User: What surface does this minibinder cover on its target, an exonuclease from Pseudomonas?

Target sequence: MERPSFFVDFEASGIAPDSYPIEVAVVSSETSFSSLIRPARYWTHWSFDAQDMHGLTQDQLHQEGDTPVVVARNMNQLFSGQVLCSDSPQDSFWFDVLFEAADLLPMFELKPLEVFVGREAASEIYRRLPTTRHHRASNDATALMNACRAFFEA

Starting binder, 91 residues: PSEEAIRELLSLFRKLKRLREEGASFEEKKEVVRQIIEIFREFDPEDEEVKELEKFHEEAGEEDIPDIERFIYRIGHRYFEEFWEEAERRR

Co-folded model of the target and the binder:
């Protein structure tokens, strides 16, 4: 059992084979990173059900988001050599999509919580998450970090 | 469906969309469709929709690519949702 230090969350255009990441955040006790992601030209999927959850519009992403290469480069710079903890195996798909569009090799790894702590402990940590979740990446990553801290310090 | 197979499926679907946006050759797009079909067959060799898609793909011309993409999207969405729901149950 190993206590994670960095927690990552992605928001996506929806749940589809051609969905893509639209926001990423990484939090730790000492750092906080977040970014909207400007969609690549060929990233065309959009779920309005997902939009109802995360509150982001396609126009907002194109106007305010950083390009995939800028986001990926910043993450490599900040998290090189680290292993980031996610609460969902789907985050690895969004990670792959981001770095594919950026055409960069990632300098860090993602692993789901159960790889760090085992399935039983992960289930207990998930039970500590808020019942109602607002689907913005920094809030969700912070919630996971706090639930993990509570588990280890109980 | 395995996480590795889902990842490959997602990558191929994005490649197909990129190729369409770039005006790539019909043969290049058709080869990507063939690879997608092989993954679908790995998920379930008895899937009747996949069998129908395979027959459509064999006879397809360039004008059929948009219909093939809709067909692939429908099938892929079904398998991706299954994988997603299984992952959520494990949380």
């Amino acid at each position: 059992m190993e206590r994670p230090s960095f927690f990552v969350d992605f928001e996506a255009s929806g749940i589809a084979p051609d969905s893509y990441p639209i926001e990423v955040a990484v939090v730790s006790s000492e750092t906080s990173f977040s970014s909207l992601i400007r969609p690549a030209r060929y990233w065309t999927h959009w779920s309005f059900d997902a939009q109802d959850m995360h509150g982001l519009t396609q126009d907002q992403l194109h106007q305010e988001g950083d390009t995939p290469v800028v986001v990926a480069r910043n993450m490599n710079q900040l998290f090189s050599g680290q292993v980031l903890c996610s609460d969902s195996p789907q985050d690895s798909f969004w990670f792959d999509v981001l770095f594919e569009a950026a055409d960069l090799l990632p300098m860090f790894e993602l692993k789901p919580l159960e790889v760090f702590v085992g399935r039983e402990a992960a289930s207990e940590i998930y039970r500590r998450l808020p019942t109602t979740r607002h689907h913005r990446a920094s809030n969700d990553a912070t919630a996971l970090m706090n639930a993990c801290r509570a588990f280890f310090e109980a | 469906p395995s996480e590795e197979a889902i990842r490959e499926l997602l990558s191929l679907f994005r490649k197909l969309k990129r190729l369409r946006e770039e005006g790539a050759s019909f043969e290049e797009k058709k080869e990507v469709v063939r690879q997608i079909i092989e993954i679908f067959r790995e998920f379930d060799p008895e899937d009747e929709e996949v069998k129908e898609l395979e027959k459509f793909h064999e006879e397809a011309g360039e004008e059929d690519i948009p219909d093939i993409e809709r067909f692939i999207y429908r099938i892929g969405h079904r398998y991706f949702e299954e994988f997603w729901e299984e992952a959520e149950r494990r949380r």

Advisor: The modelled site spans target loops, including Ile15 to Asp18 and the stretch around Tyr42, and a helical face running from Pro89 to Glu100. It mixes nonpolar and aromatic side chains with charged ones. All structures and outcomes here are computed, and none is measured. The starting binder has no reliable placement on the target. Each variant is compared with the parent sequence, meaning the best design so far.

User: What does F80R do in the binder's fourth helix?

Advisor: F80R is expected to hurt. It trades an aromatic ring for a flexible, positively charged side chain. Neither version docks convincingly, so contacts cannot explain the loss.

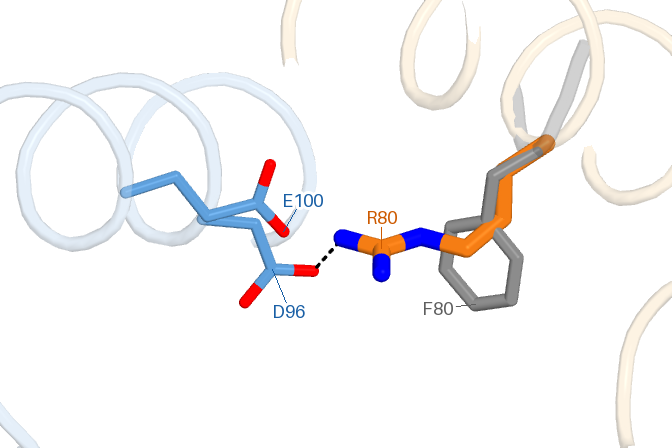
F80R in overlaid binders near target Asp96 and Glu100, with the old side chain gray, the new one orange and target residues blue. Here and below, any dashes link polar atoms that lie close in one sampled model; some don't hold up in repeat predictions, and the text doesn't count them.

User: What about R7I+S11K+F80Y+R90E?

Advisor: This variant is a predicted loss. It rearranges charges on the first and fourth helices and adds a hydroxyl to the ring at binder position 80. With the swaps made together and no dependable pose, none can be singled out.

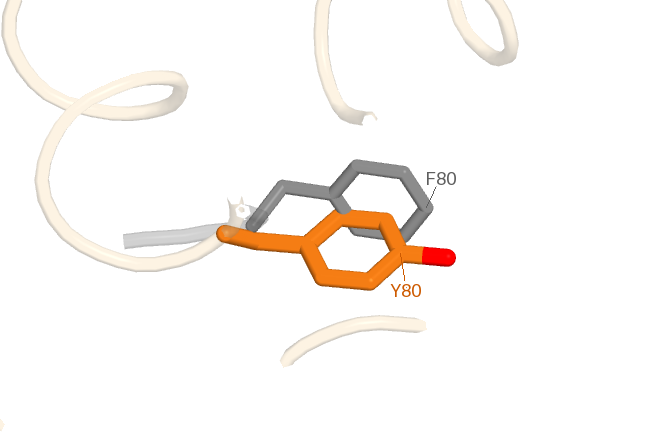
The F80Y swap, with the old and new binders overlaid.

User: And L10I, in the first helix?

Advisor: L10I is computed to be unfavorable. Isoleucine branches closer to the backbone than leucine and generally suits helices less well. That may matter, although the docking is too uncertain to show a cause.

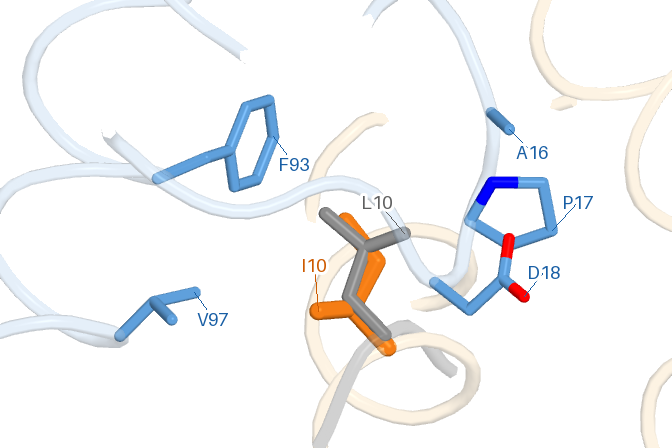
L10I with target Ala16, Pro17, Asp18, Phe93 and Val97.

User: How does R18T fare, further along that helix?

Advisor: With R18T the design is less likely to bind, by the model. A long, charged side chain becomes a short, branched, neutral one, and there is still no trustworthy interface to interpret.

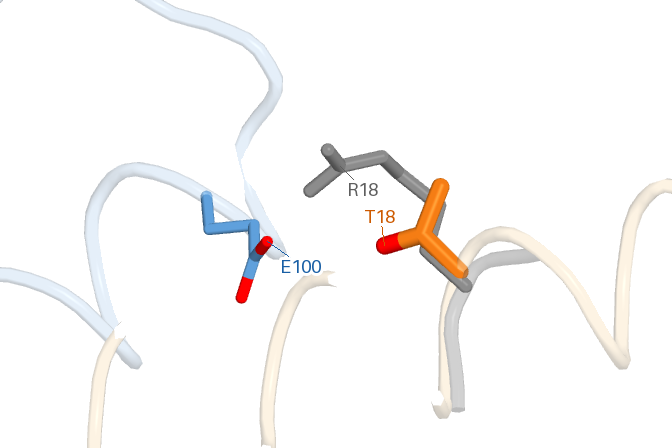
R18T in overlaid binders, with target Glu100.

User: What if the swap there is R18L?

Advisor: R18L is also predicted to be harmful. Leucine is comfortable in helices, so poor helix formation is unlikely to explain both results. Arginine's charge or reach may be useful, but no settled pose confirms that.

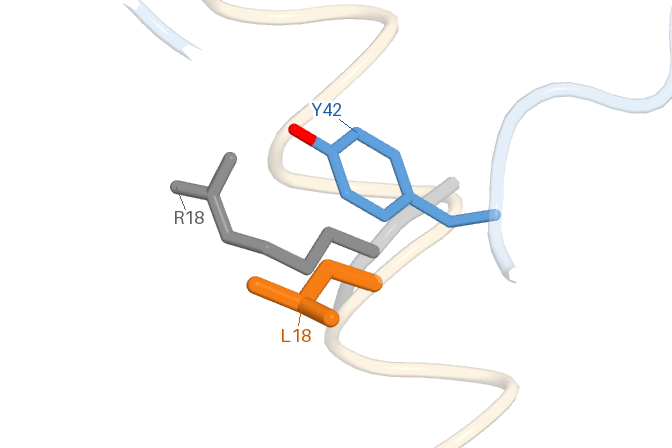
R18L with target Tyr42.

User: What happens with R14V?

Advisor: R14V is expected to hurt. The first helix gives up a positive charge for a small, branched hydrophobic group. Its placement remains uncertain, so the cause stays open.

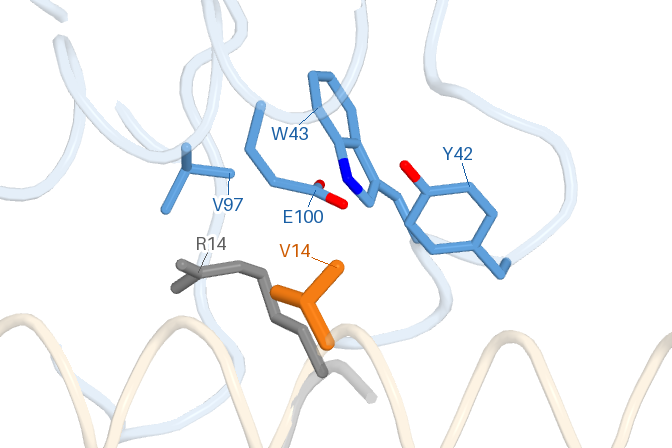
R14V with target Tyr42, Trp43, Val97 and Glu100.

User: How does L10N compare?

Advisor: L10N is predicted to be harmless, though no gain. A polar amide replaces a hydrophobic side chain, but two poorly placed designs say little about what this position needs at an interface. The starting binder remains the parent sequence.

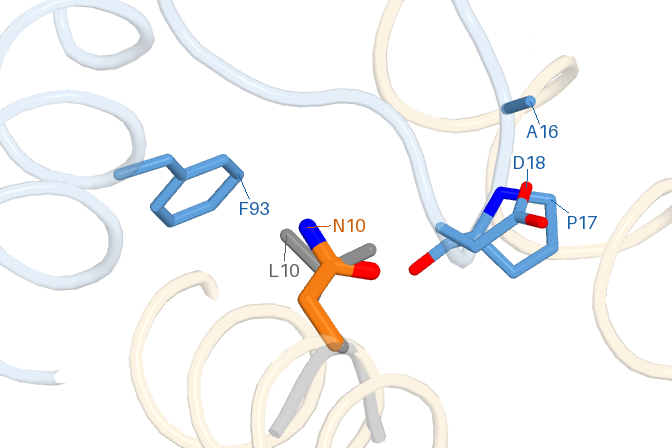
L10N with target Ala16, Pro17, Asp18 and Phe93.

User: What does Y73L do in the fourth helix?

Advisor: Y73L is a large predicted gain. The binder now takes a well-defined position, with its Leu73 resting against target Pro17 and Asp18. The smaller aliphatic side chain plausibly fits beside the proline ring better than a bulky, rigid tyrosine does. This variant becomes the parent sequence.

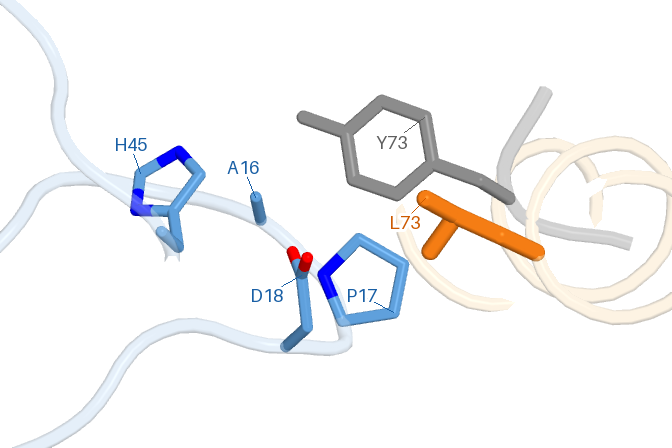
Y73L with target Ala16, Pro17, Asp18 and His45.

User: And H77S, one helical turn along?

Advisor: H77S is computed to be unfavorable and is not kept. Both histidine and serine lie against target Pro17, and the variant even adds contacts from binder Lys17 to target Asp18 and binder Phe83 to target Phe93. Serine offers less packing surface, but the contacts do not clearly explain the loss.

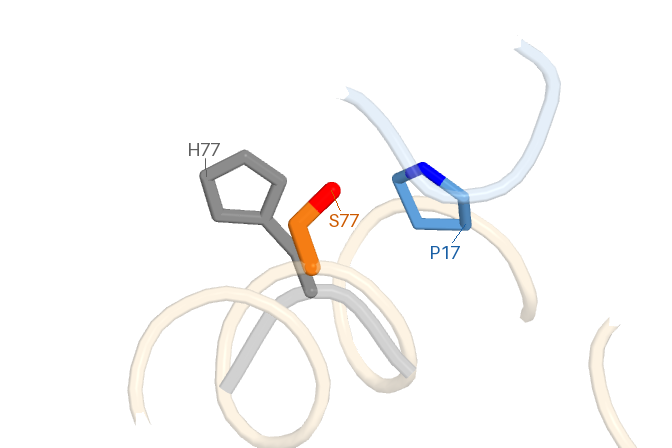
H77S with target Pro17.

User: What about its neighbor, G76V?

Advisor: G76V is expected to help. Binder Gly76 only grazes target Pro17, whereas valine sits against it, and binder Ala87 gains contact with target Gln90. In exchange, binder Arg7 loses its hydrogen bond to the target Ser92 backbone and its contact with Phe93, while binder Leu73 leaves target Asp18. Better cover of the proline, or a stiffer helix without glycine, may outweigh those losses. The parent sequence now carries Y73L+G76V.

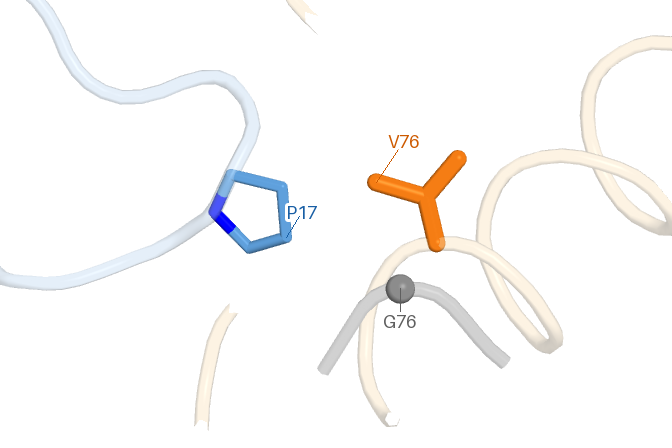
G76V with target Pro17.

User: How does F13I+V76G+H77S+W84L fare?

Advisor: The combination is predicted to be helpful. Binder Phe13 leans on target Asp18, while Ile13 only brushes Pro17 and Asp18. Restoring binder Gly76 gives up most of that position's contact with target Pro17, which binder Ser77 still touches. Binder Trp84 reaches target Ile15, Gln90, Phe93 and Trp94, but Leu84 keeps only Gln90.

Elsewhere, binder Ile6 meets target Phe93, and binder Arg7 settles against target Ser92 and regains the backbone hydrogen bond. Binder Phe80 and Ala87 lose target Ile15 and Gln90, respectively, and binder Arg91 loses a salt bridge to target Asp87.

Smaller side chains may let the first helix seat better, but no single swap earns the credit, especially as earlier variants favor His77 and Val76. All four swaps enter the parent sequence.

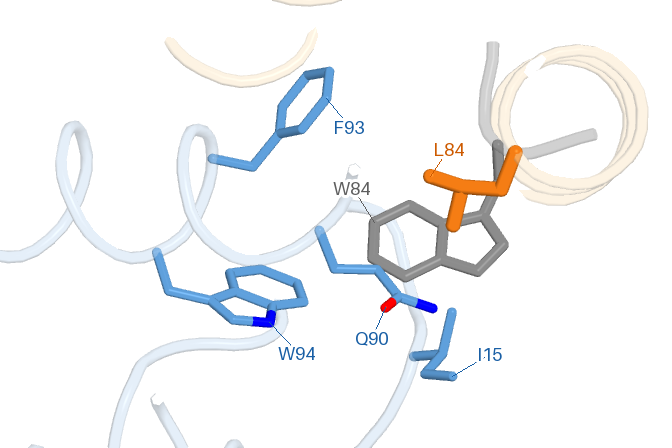
W84L with target Ile15, Gln90, Phe93 and Trp94.

User: What comes of F80M+E81M+F83V+E88I, all in the fourth helix?

Advisor: This variant is computed to be strongly unfavorable. In the parent sequence, binder Phe80 nestles among target Ala16, Pro17, Phe93 and Trp94, and binder Phe83 also meets Phe93. Binder Glu81 and Glu88 merely skim target Ile15 and Pro89. None of the replacements holds a consistent contact. Binder Arg7 also loses its packing against target Ser92, and binder Arg90 and Arg91 lose hydrogen bonds to target Arg119 and Asp87. Removing both rings from an aromatic patch is a likely cause, though no swap is isolated.

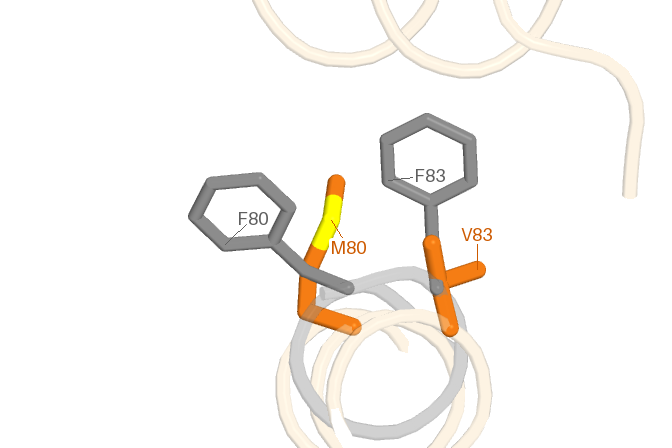
F80M and F83V, with the old and new binders overlaid.

User: What does S11R do?

Advisor: S11R is predicted to be neutral. Binder Ser11 hydrogen-bonds to target Glu100, whereas arginine makes only glancing contact, and binder Arg14 stops packing against that glutamate. An extra positive charge near an acid need not form a useful pair, and the parent sequence keeps serine.

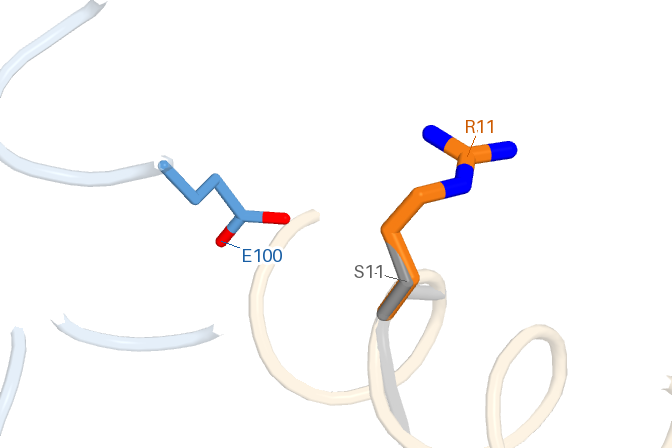
S11R with target Glu100.

User: And R18F+E21L+L73Y+F80Q?

Advisor: This variant is far less likely to bind, by the model, and no longer docks reliably. In the parent sequence, binder Arg18 and Glu21 lie against target Tyr42, and Glu21 forms a salt bridge with target Arg41 that leucine cannot make. The swaps also return tyrosine to binder position 73, beside target Pro17 and Asp18, and put a polar amide where binder Phe80 meets the hydrophobic patch. The Y73L result makes that reversal a suspect, but any of the swaps may contribute.

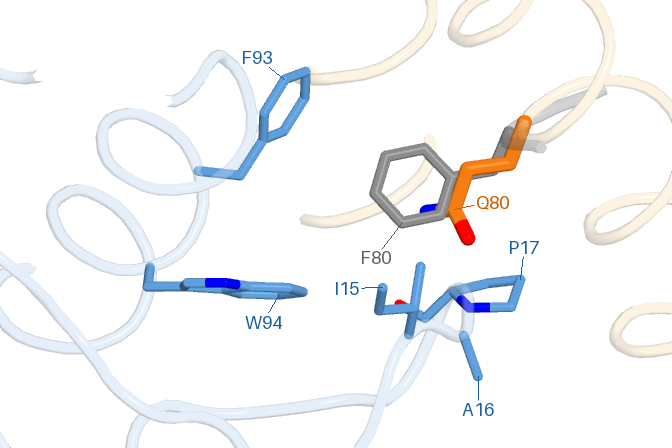
F80Q in overlaid binders, with target Ile15, Ala16, Pro17, Phe93 and Trp94.

User: How about R7S+L10I+G76K+F83Y?

Advisor: It is a large predicted loss, again leaving the binder without a settled placement. In the parent sequence, binder Arg7 hydrogen-bonds to target Ser92, lies against Phe93 and pairs with Asp96, and serine lacks the length and charge to do all that. Binder Leu10 bridges target Pro17 and Phe93, binder Phe83 meets Phe93, and binder Gly76 grazes Pro17. Altered branching, an added hydroxyl or a long, charged lysine could each disturb this nonpolar region, but their effects cannot be separated.

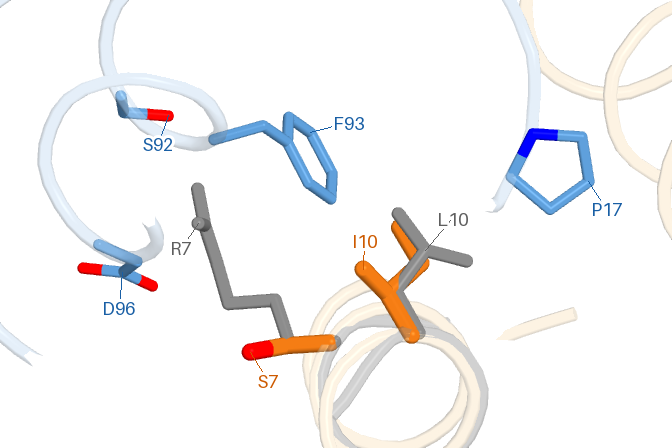
R7S and L10I in overlaid binders, with target Pro17, Ser92, Phe93 and Asp96.

User: What does E3H do, early in the first helix?

Advisor: E3H is expected to make little difference and is not kept. Binder Glu3 scarcely reaches target Phe93, while histidine rests against it and hydrogen-bonds to target Ser92. Meanwhile, binder Arg7 loses its hydrogen bonds and packing with that serine, so one set of contacts appears to replace another.

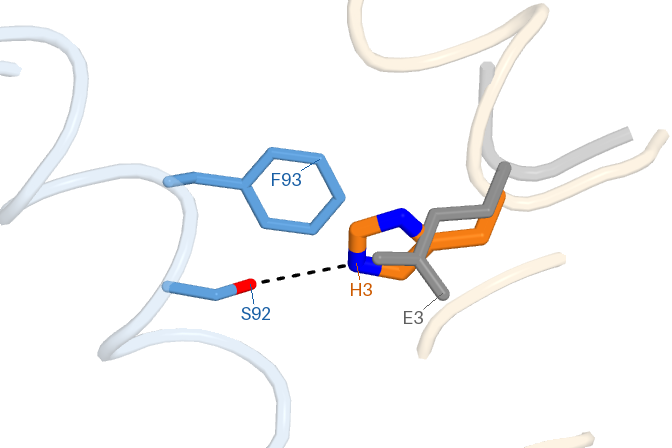
E3H with target Ser92 and Phe93.

User: Which design is best overall?

Advisor: The design carrying F13I+Y73L+H77S+W84L is a large predicted gain over the start and has a confidently modelled interface.

Its sequence: PSEEAIRELLSLIRKLKRLREEGASFEEKKEVVRQIIEIFREFDPEDEEVKELEKFHEEAGEEDIPDIERFILRIGSRYFEEFLEEAERRR

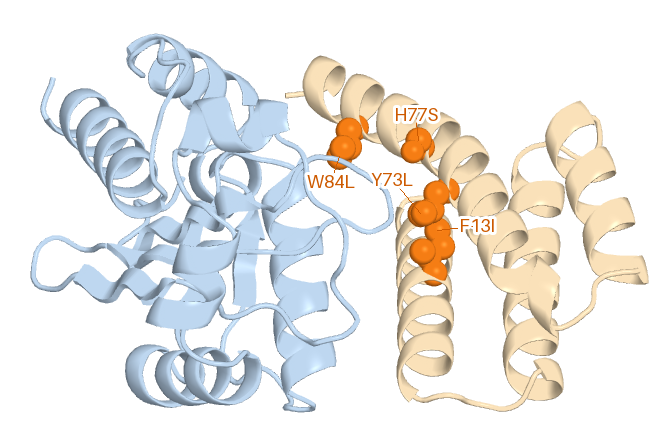
The whole complex, with the target pale blue, the binder pale orange and the side chains changed by F13I+Y73L+H77S+W84L as orange spheres.

User: What does this target want from a binder?

Advisor: The predictions favor hydrophobic cover over target Pro17 and Phe93, supplied by the binder's first and fourth helices. Leucine at binder position 73 has the clearest support from a single swap. Aromatic Phe80 and Phe83 and aliphatic Ile6 and Leu10 complete that face of the binder, although the case for them rests largely on contacts and grouped swaps. Binder positions 13, 76, 77 and 84 accept smaller side chains together, but the preferences at 76 and 77 may depend on their surroundings.

Around that center, the predictions favor complementary charges: binder Arg7 with target Asp96, binder Arg14 with target Glu100, binder Lys17 with target Asp18, and binder Glu21 with target Arg41. Binder Arg18 lends a long side chain to target Tyr42.

They argue against tyrosine at binder position 73, and against combinations that strip the rings from 80 and 83 or shorten Arg7 while putting lysine at 76. Arginine at 11 and histidine at 3 bring no predicted benefit, and each costs a neighbor some contact.